Nanobody variants against dTDP-4-dehydrorhamnose 3,5-epimerase

Target, dTDP-4-dehydrorhamnose 3,5-epimerase: MHTEALALPGCQLVHLDRFEDARGCFVKTYQRAAFEAAGMEPLEGESFYTVSRQGVLRGMHFQIPPAQHAKLVHCQAGRVLDVFIDLRRGSPHYGQHQAIELSGDTGLALYLPAGIAHGFLTLSEQACMSYQVSSPHSPAHDAGIRWDSFGFDWPIAQPVLSERDQRHPALADFDSPFA

Starting nanobody, numbered sequentially along the chain: EVQLLESGGGLVQPGGSLRLSCAASGFTFSSYAMSWVRQAPGKGPEWVSGILRDTNFSYYADSVQGRFTISRDNSKNTLYLQMNSLRAEDTAVYYCARLRPGAFLNKLALKGVESRGQGTLVTVSS

Predicted starting complex, target first:
């Protein structure tokens, strides 16, 4: 496993250990010792995944203090356009975003520290996105930024969104609690 | 061996059009995001446009938005750049680039260029 720094401070592209043979592949996703050696915080809160159809957009999600968390985001199958936004007021990149393609055939994952909003658009017919997070889900602290409110030109006019994801505040109207 | 061969450059008047092509070989073309990068005389490289493995997902630098169209034909292993409404500031050598997995889809895509061709010169002059 190795990592490379992304432009948003503390965000990292994680090159997972991926092995293929005639049966398929084996991927090591979370390895506590390797993550600690790379300077990433332990992701011991919970793990979960989503299965999404083409054109589904989920985001832009985060948990606010005191339930903020870091996450490892991994596309196990399919292909997604993954977008993340810096919401930390102390960051020189506040309000800026980055976008990256993740897929099941590359062994790439994202490490996103607390204060980074995250979302994705499903590009393939189906995608499985898995998550490892540093603190468990807290409904009272679950929050978001509206998908179309931070200047990213998504390659879809009418994504499929949950009611909740349609109702998040615009970035310009969000009073960030992150330092 | 990865090979990227650009063609279609030339001399054109302002307001004119050119279509660039890039023939790819030595790798599975349909598995990679691709990009056009240009370098004007005496300047550093500038990212122009990118396209994901799916032909429906393309991105442009602000300086070319609305004038240039990137496309690909995965059955022919070919990348294209349709350049319309050309301006003097579009004069550059244009390079076809293969992006590594996880490359960004904006000006930061330059950090993810794994391979590029020798380039094709576009000159926009009256």
């Amino acid at each position: 496993m190795h990592t490379e720094a992304l432009a948003l401070p503390g965000c990292q592209l994680v090159h997972l250990d991926r092995f293929e043979d005639a049966r398929g592949c084996f991927v090591k996703t979370y390895q506590r010792a390797a993550f600690e050696a790379a300077g990433m915080e332990p992701l011991e809160g919970e793990s979960f995944y989503t299965v999404s159809r083409q054109g589904v957009l989920r985001g832009m999600h985060f948990q606010i203090p005191p339930a903020q968390h870091a996450k490892l985001v991994h596309c196990q199958a399919g292909r997604v356009l993954d977008v993340f936004i810096d919401l930390r007021r102390g960051s020189p990149h506040y309000g800026q975003h980055q976008a990256i393609e993740l897929s099941g055939d590359t062994g790439l994952a994202l490490y996103l520290p607390a204060g980074i909003a995250h979302g994705f658009l499903t590009l393939s017919e189906q995608a499985c996105m898995s998550y490892q997070v540093s603190s468990p889900h807290s409904p009272a602290h679950d929050a978001g930024i509206r998908w179309d409110s931070f200047g990213f030109d998504w390659p879809i006019a009418q994504p499929v969104l949950s009611e909740r994801d349609q109702r998040h505040p615009a970035l310009a109207d969000f009073d960030s609690p992150f330092a | 061996e990865v090979q990227l061969l650009e063609s279609g450059g030339g001399l054109v008047q302002p307001g004119g059009s050119l279509r660039l092509s890039c023939a790819a070989s030595g790798f599975t073309f349909s598995s990679y995001a691709m990009s056009w990068v240009r370098q004007a005389p005496g300047k550093g490289p500038e990212w122009v446009s990118g396209i994901l493995r799916d032909t429906n997902f393309s991105y442009y630098a602000d300086s070319v938005q609305g004038r240039f169209t990137i496309s690909r034909d995965n059955s022919k292993n070919t990348l294209y750049l349709q350049m319309n409404s050309l301006r003097a500031e579009d004069t550059a050598v244009y390079y076809c680039a293969r992006l590594r997995p996880g490359a960004f889809l904006n000006k930061l895509a330059l950090k993810g260029v794994e391979s590029r061709g020798q380039g094709t010169l576009v000159t926009v002059s009256s």

All structures and effects on binding below are computed, and none has been measured.

1. F104L, in CDR3 of the starting nanobody, is predicted to strengthen binding. The phenylalanine lies against target L6 and Q98, whereas the smaller leucine keeps only Q98. Next door, binder L105 leaves target L81, packs against I100 and forms a backbone-to-backbone hydrogen bond with A99. Removing the ring probably lets the loop settle along this target strand. The mutant becomes the parent sequence.

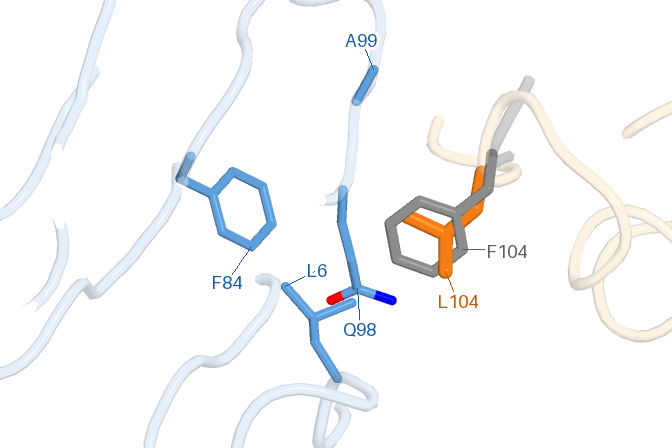
F104L beside target L6, F84, Q98 and A99, with the old side chain gray, the new one orange and target residues blue. Throughout, dashed lines are the polar contacts of just the one model drawn; the text goes by what most predictions agree on, which may be fewer bonds.

2. R53E, in CDR2, comes out far behind the parent sequence in the prediction. The arginine forms salt bridges with target E101 and D105 and a hydrogen bond with S103, despite lying near the positive target R79. The mutant cannot be placed reliably on the target. Glutamate might suit R79, but it would face acidic neighbors, and their repulsion plausibly dominates.

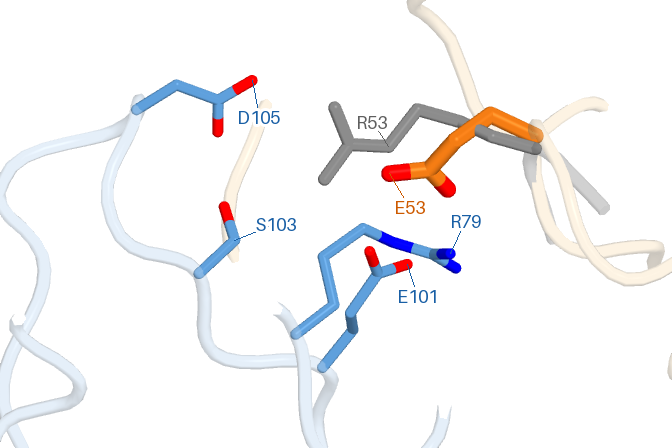
R53E laid onto the parent's pose, with target R79, E101, S103 and D105.

3. The CDR3 edit R100Q is expected to hurt binding severely. In the parent sequence, R100 makes a salt bridge with target E4, and with glutamine there the binding mode becomes uncertain. A neutral amide can donate hydrogen bonds but cannot balance the glutamate's charge, which suggests that the ion pair matters.

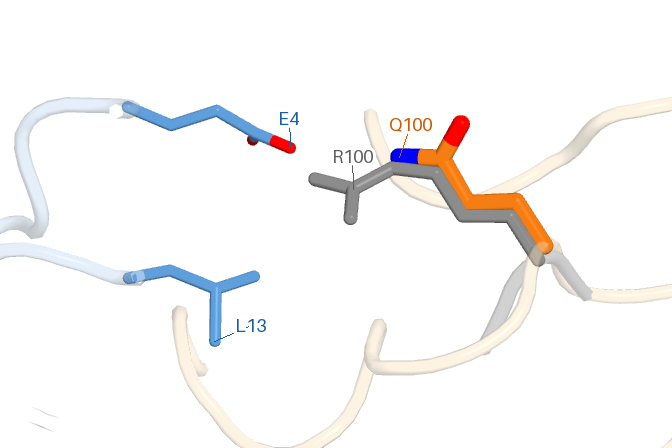
R100Q superimposed on the parent's pose, near target E4 and L13.

4. L105Q is predicted to weaken binding greatly. This CDR3 leucine rests on target A99 and I100 while its backbone bonds to that of A99. No dependable complex emerges for the mutant. Glutamine could in principle make the same backbone bond, so the likelier problem is a polar side chain against a nonpolar patch.

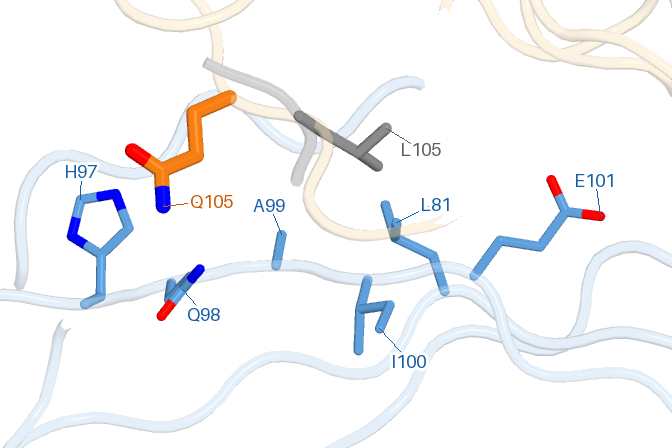
L105Q with target L81 and the stretch from H97 to E101.

5. With G102L, also in CDR3, the mutant falls far behind in the prediction. The glycine only grazes target L13, I100 and L108. Leucine would seem a match for these hydrophobic neighbors, yet the mutant has no well-defined placement. There may be no room for a side chain, or the loop may need backbone angles that glycine adopts most easily.

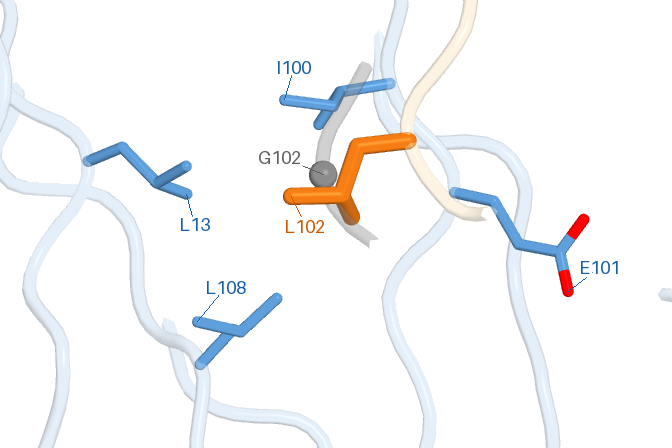
G102L among target L13, I100, E101 and L108.

6. D54K/Y59V/G102Q is expected to hurt binding badly. In the parent's CDR2, D54 pairs with target R79 and Y59 has no lasting target contact, while G102 in CDR3 skims the surface. The mutant's position on the target is unresolved. Lysine would turn an attraction into a repulsion, and glutamine could crowd the glycine site as leucine may have, but the effects cannot be separated.

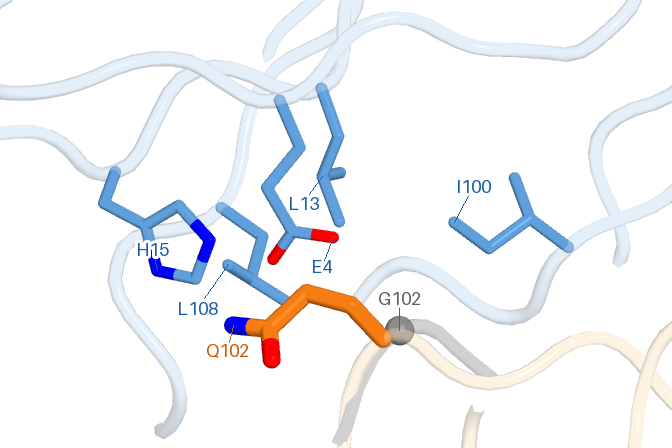
G102Q laid onto the parent's pose, with target E4, L13, H15, I100 and L108.

7. For D54S/R100F/L105V, predicted binding is much weaker, and no trustworthy arrangement of the complex is found. The edits remove the charges that pair with target R79 and E4 and shorten the side chain lying on target A99 and I100. Because these changes come together, the mutant does not show whether valine alone would be tolerated.

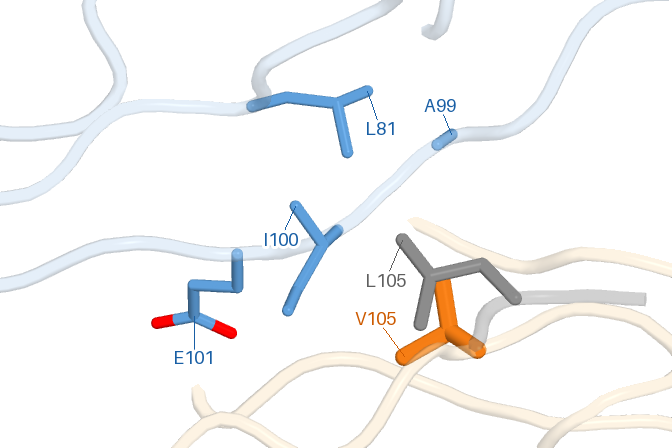
L105V beside target L81, A99, I100 and E101.

8. L108Q, in the binder's CDR3, comes out ahead in the prediction. Leucine and glutamine alike make only glancing contact with target A7 and Q98. Elsewhere, binder F57 shifts from target L123 onto L81 and F152. A polar residue may suit this lightly engaged position better, although the local contacts do not explain the gain. The edit joins F104L in the parent sequence.

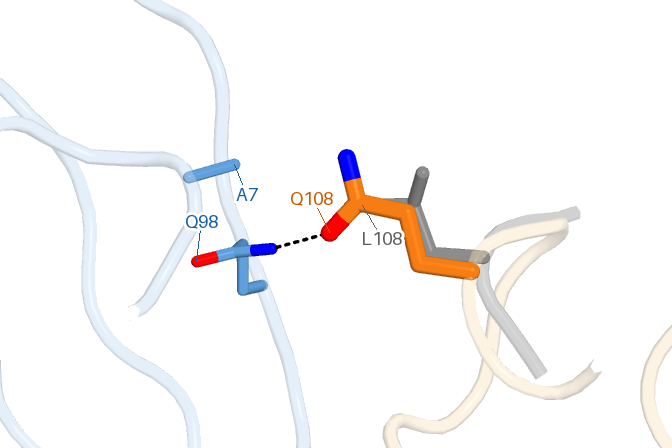
Binder L108Q next to target A7 and Q98.

9. L52Y/R100N/L105H is predicted to weaken binding sharply. L52, in CDR2, only brushes target E101 and L123, whereas binder R100 and L105 hold target E4 and the A99–I100 strand, respectively. The mutant yields no reliable geometry. Losing the charge at 100 and adding polarity at 105 echo earlier single edits and could be enough, so the tyrosine's effect remains unknown.

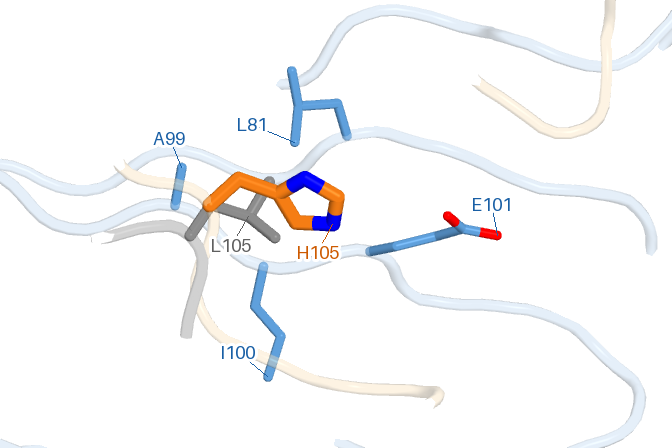
L105H with target L81, A99, I100 and E101.

10. R100S leaves the mutant far behind the parent sequence in the prediction. The salt bridge to target E4 disappears, and the short serine finds no stable partner. Binder L104 also loses its packing against target Q98, hinting that the arginine helps position the rest of CDR3.

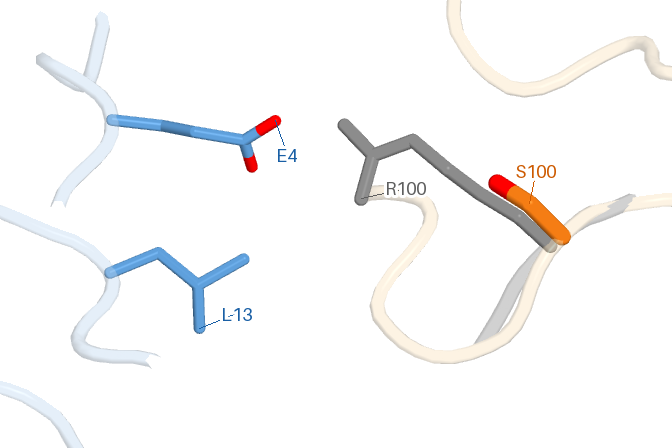
R100S near target E4 and L13.

11. The charge reversal R100E is expected to hurt binding greatly. Glutamate makes no persistent target contact and would be repelled by target E4. Binder L105 slips off target A99, binder F57 moves from target L81 and F152 to L123, and binder Y59 picks up target F152. Together with the glutamine and serine mutants, this points to a need for positive charge at position 100.

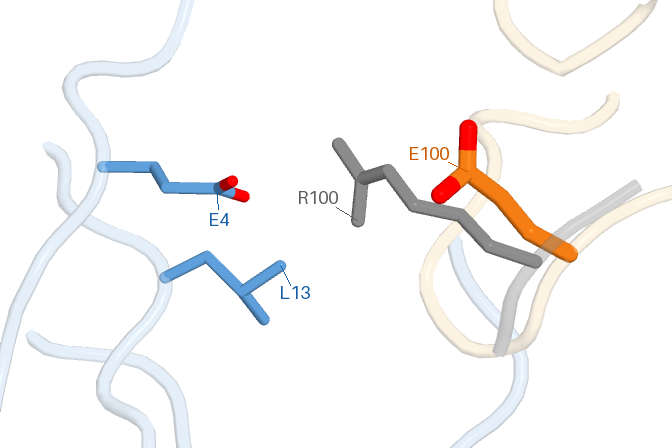
R100E near target E4 and L13.

12. N106D, in CDR3, is predicted to strengthen binding. Asparagine scarcely reaches target Q98, but the similarly sized aspartate hydrogen-bonds to it, perhaps because a carboxylate is the stronger acceptor. Binder Q108 gains hydrogen bonds to the backbone of target A5 and A7, and binder L104 moves from target Q98 to I100. These gains apparently outweigh the loss of binder R53's links to target S103 and D105. The edit is carried into the parent sequence.

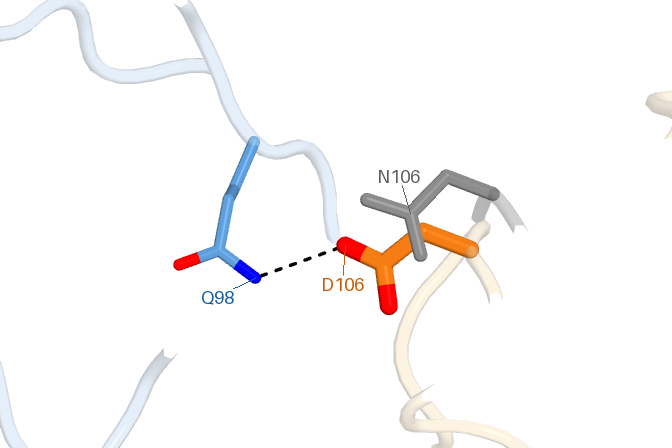
N106D beside target Q98.

13. R53W leaves predicted binding about the same. The arginine's salt bridge with target E101 is lost, but so is its like-charge approach to target R79, and tryptophan packs against both residues. Target E101 also gains packing from binder L52 and hydrogen bonds from the backbone of binder G102 and A103. The trade appears even, so R53E probably suffers more from adding a negative charge than from losing a positive one. The parent sequence keeps arginine.

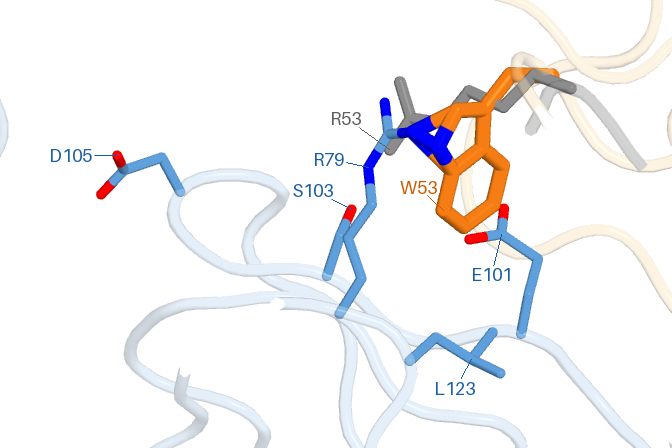
R53W among target R79, E101, S103, D105 and L123.

14. Q108Y comes out behind in the prediction. The glutamine lies against target L6 and hydrogen-bonds to Q98 and the backbone of A5 and A7, while tyrosine merely leans on A7. Binder D106 loses its bond to target Q98, and binder D54 its salt bridge to target R79. Binder R53 regains target S103 and D105, and binder L104 regains target Q98, but the bulky ring seems to disrupt more than these contacts repay.

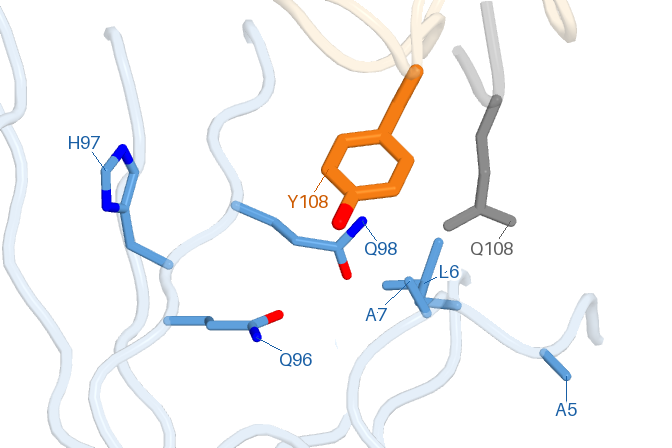
Q108Y with target A5, L6, A7, Q96, H97 and Q98.

15. D106L is expected to hurt binding. Leucine exchanges the hydrogen bond to target Q98 for packing against target F152, and binder Q108 loses its bonds to target A5, A7 and Q98. Binder R53 and L104 recover the same contacts as in the previous mutant. Hydrophobic packing here appears to be a poor substitute for the polar network.

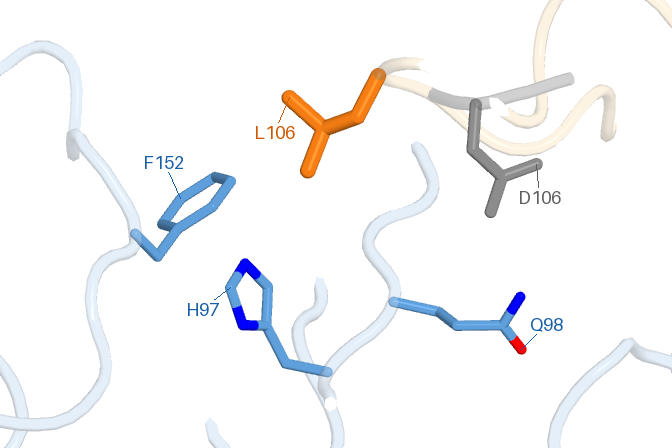
D106L beside target H97, Q98 and F152.

16. Predicted binding weakens with D106G. Glycine has no side chain to bond with target Q98, and binder Q108 lets go of the target backbone at A5 and A7, while binder R53 and L104 again recover their earlier contacts. Since both leucine and glycine fall behind, the missing carboxylate is a likelier cause than size. D106 stays.

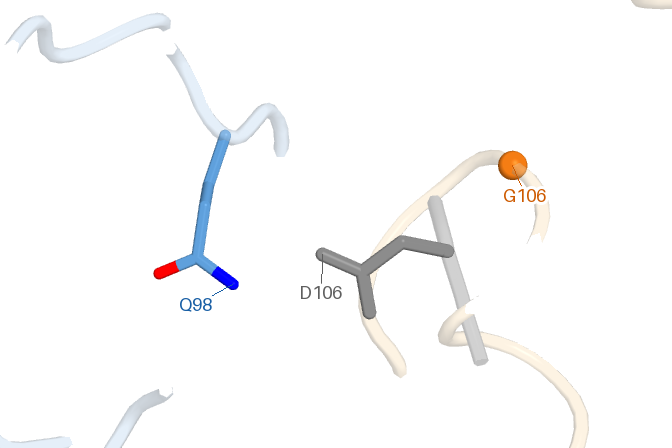
D106G next to target Q98.

17. S58T/Q108D/G112F is expected to help binding. In CDR2, neither serine nor threonine at 58 holds a target contact. In CDR3, D108 keeps a hydrogen bond to target Q98 but gives up A5, L6 and A7, while F112 reaches target L13 from a previously unengaged position. Binder R53 stops packing against target R79 and regains S103 and D105, and binder L104 returns from target I100 to Q98. The new hydrophobic contact may contribute, but no mutant isolates any of these edits. All three are kept.

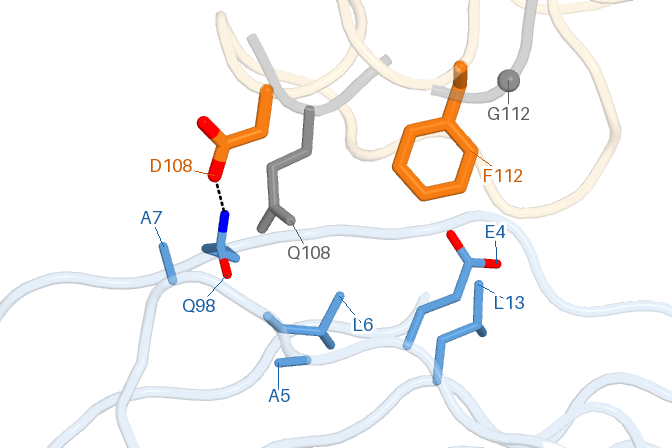
Q108D and G112F with target E4, A5, L6, A7, L13 and Q98.

The best design overall carries S58T/F104L/N106D/L108D/G112F relative to the starting nanobody. It comes out far ahead of the start in the prediction, and its interface is modelled with confidence.

Final sequence: EVQLLESGGGLVQPGGSLRLSCAASGFTFSSYAMSWVRQAPGKGPEWVSGILRDTNFTYYADSVQGRFTISRDNSKNTLYLQMNSLRAEDTAVYYCARLRPGALLDKDALKFVESRGQGTLVTVSS

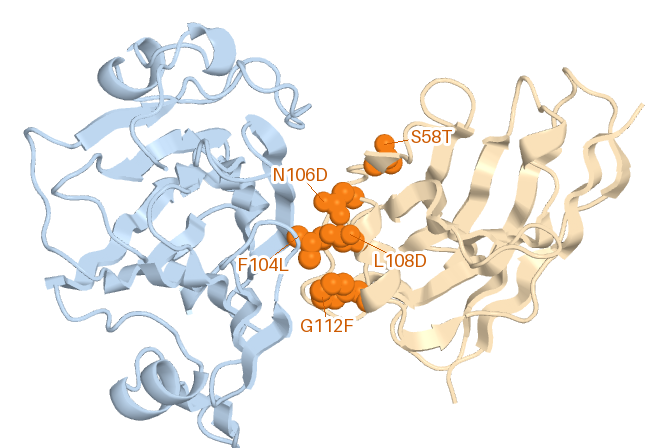
The final complex, with the target pale blue, the binder pale orange and side chains that differ from the start as orange spheres.

The predictions favor a binder whose CDR3 follows the target strand from Q98 to I100. In that loop they prefer arginine at 100 to pair with target E4, glycine at 102, leucine over phenylalanine at 104, and a nonpolar leucine at 105 that covers target A99 and I100 while bonding through its backbone. Binder P101 rests on target T106 but is untested. Hydrogen-bond acceptors suit the positions facing target Q98: aspartate at 106, and glutamine or aspartate at 108. Binder D108 and F112, the latter against target L13, are supported only as part of a combined edit.

In CDR2, the favored design pairs D54 with target R79 and sets F57 against target F152 and P155, although neither position is varied alone. Position 53 accepts arginine for charge pairing or tryptophan for packing. The predictions argue against an acid at binder position 53, loss of the positive charge at 100, bulk at 102, a polar side chain at 105, leucine or glycine at 106, and tyrosine at 108.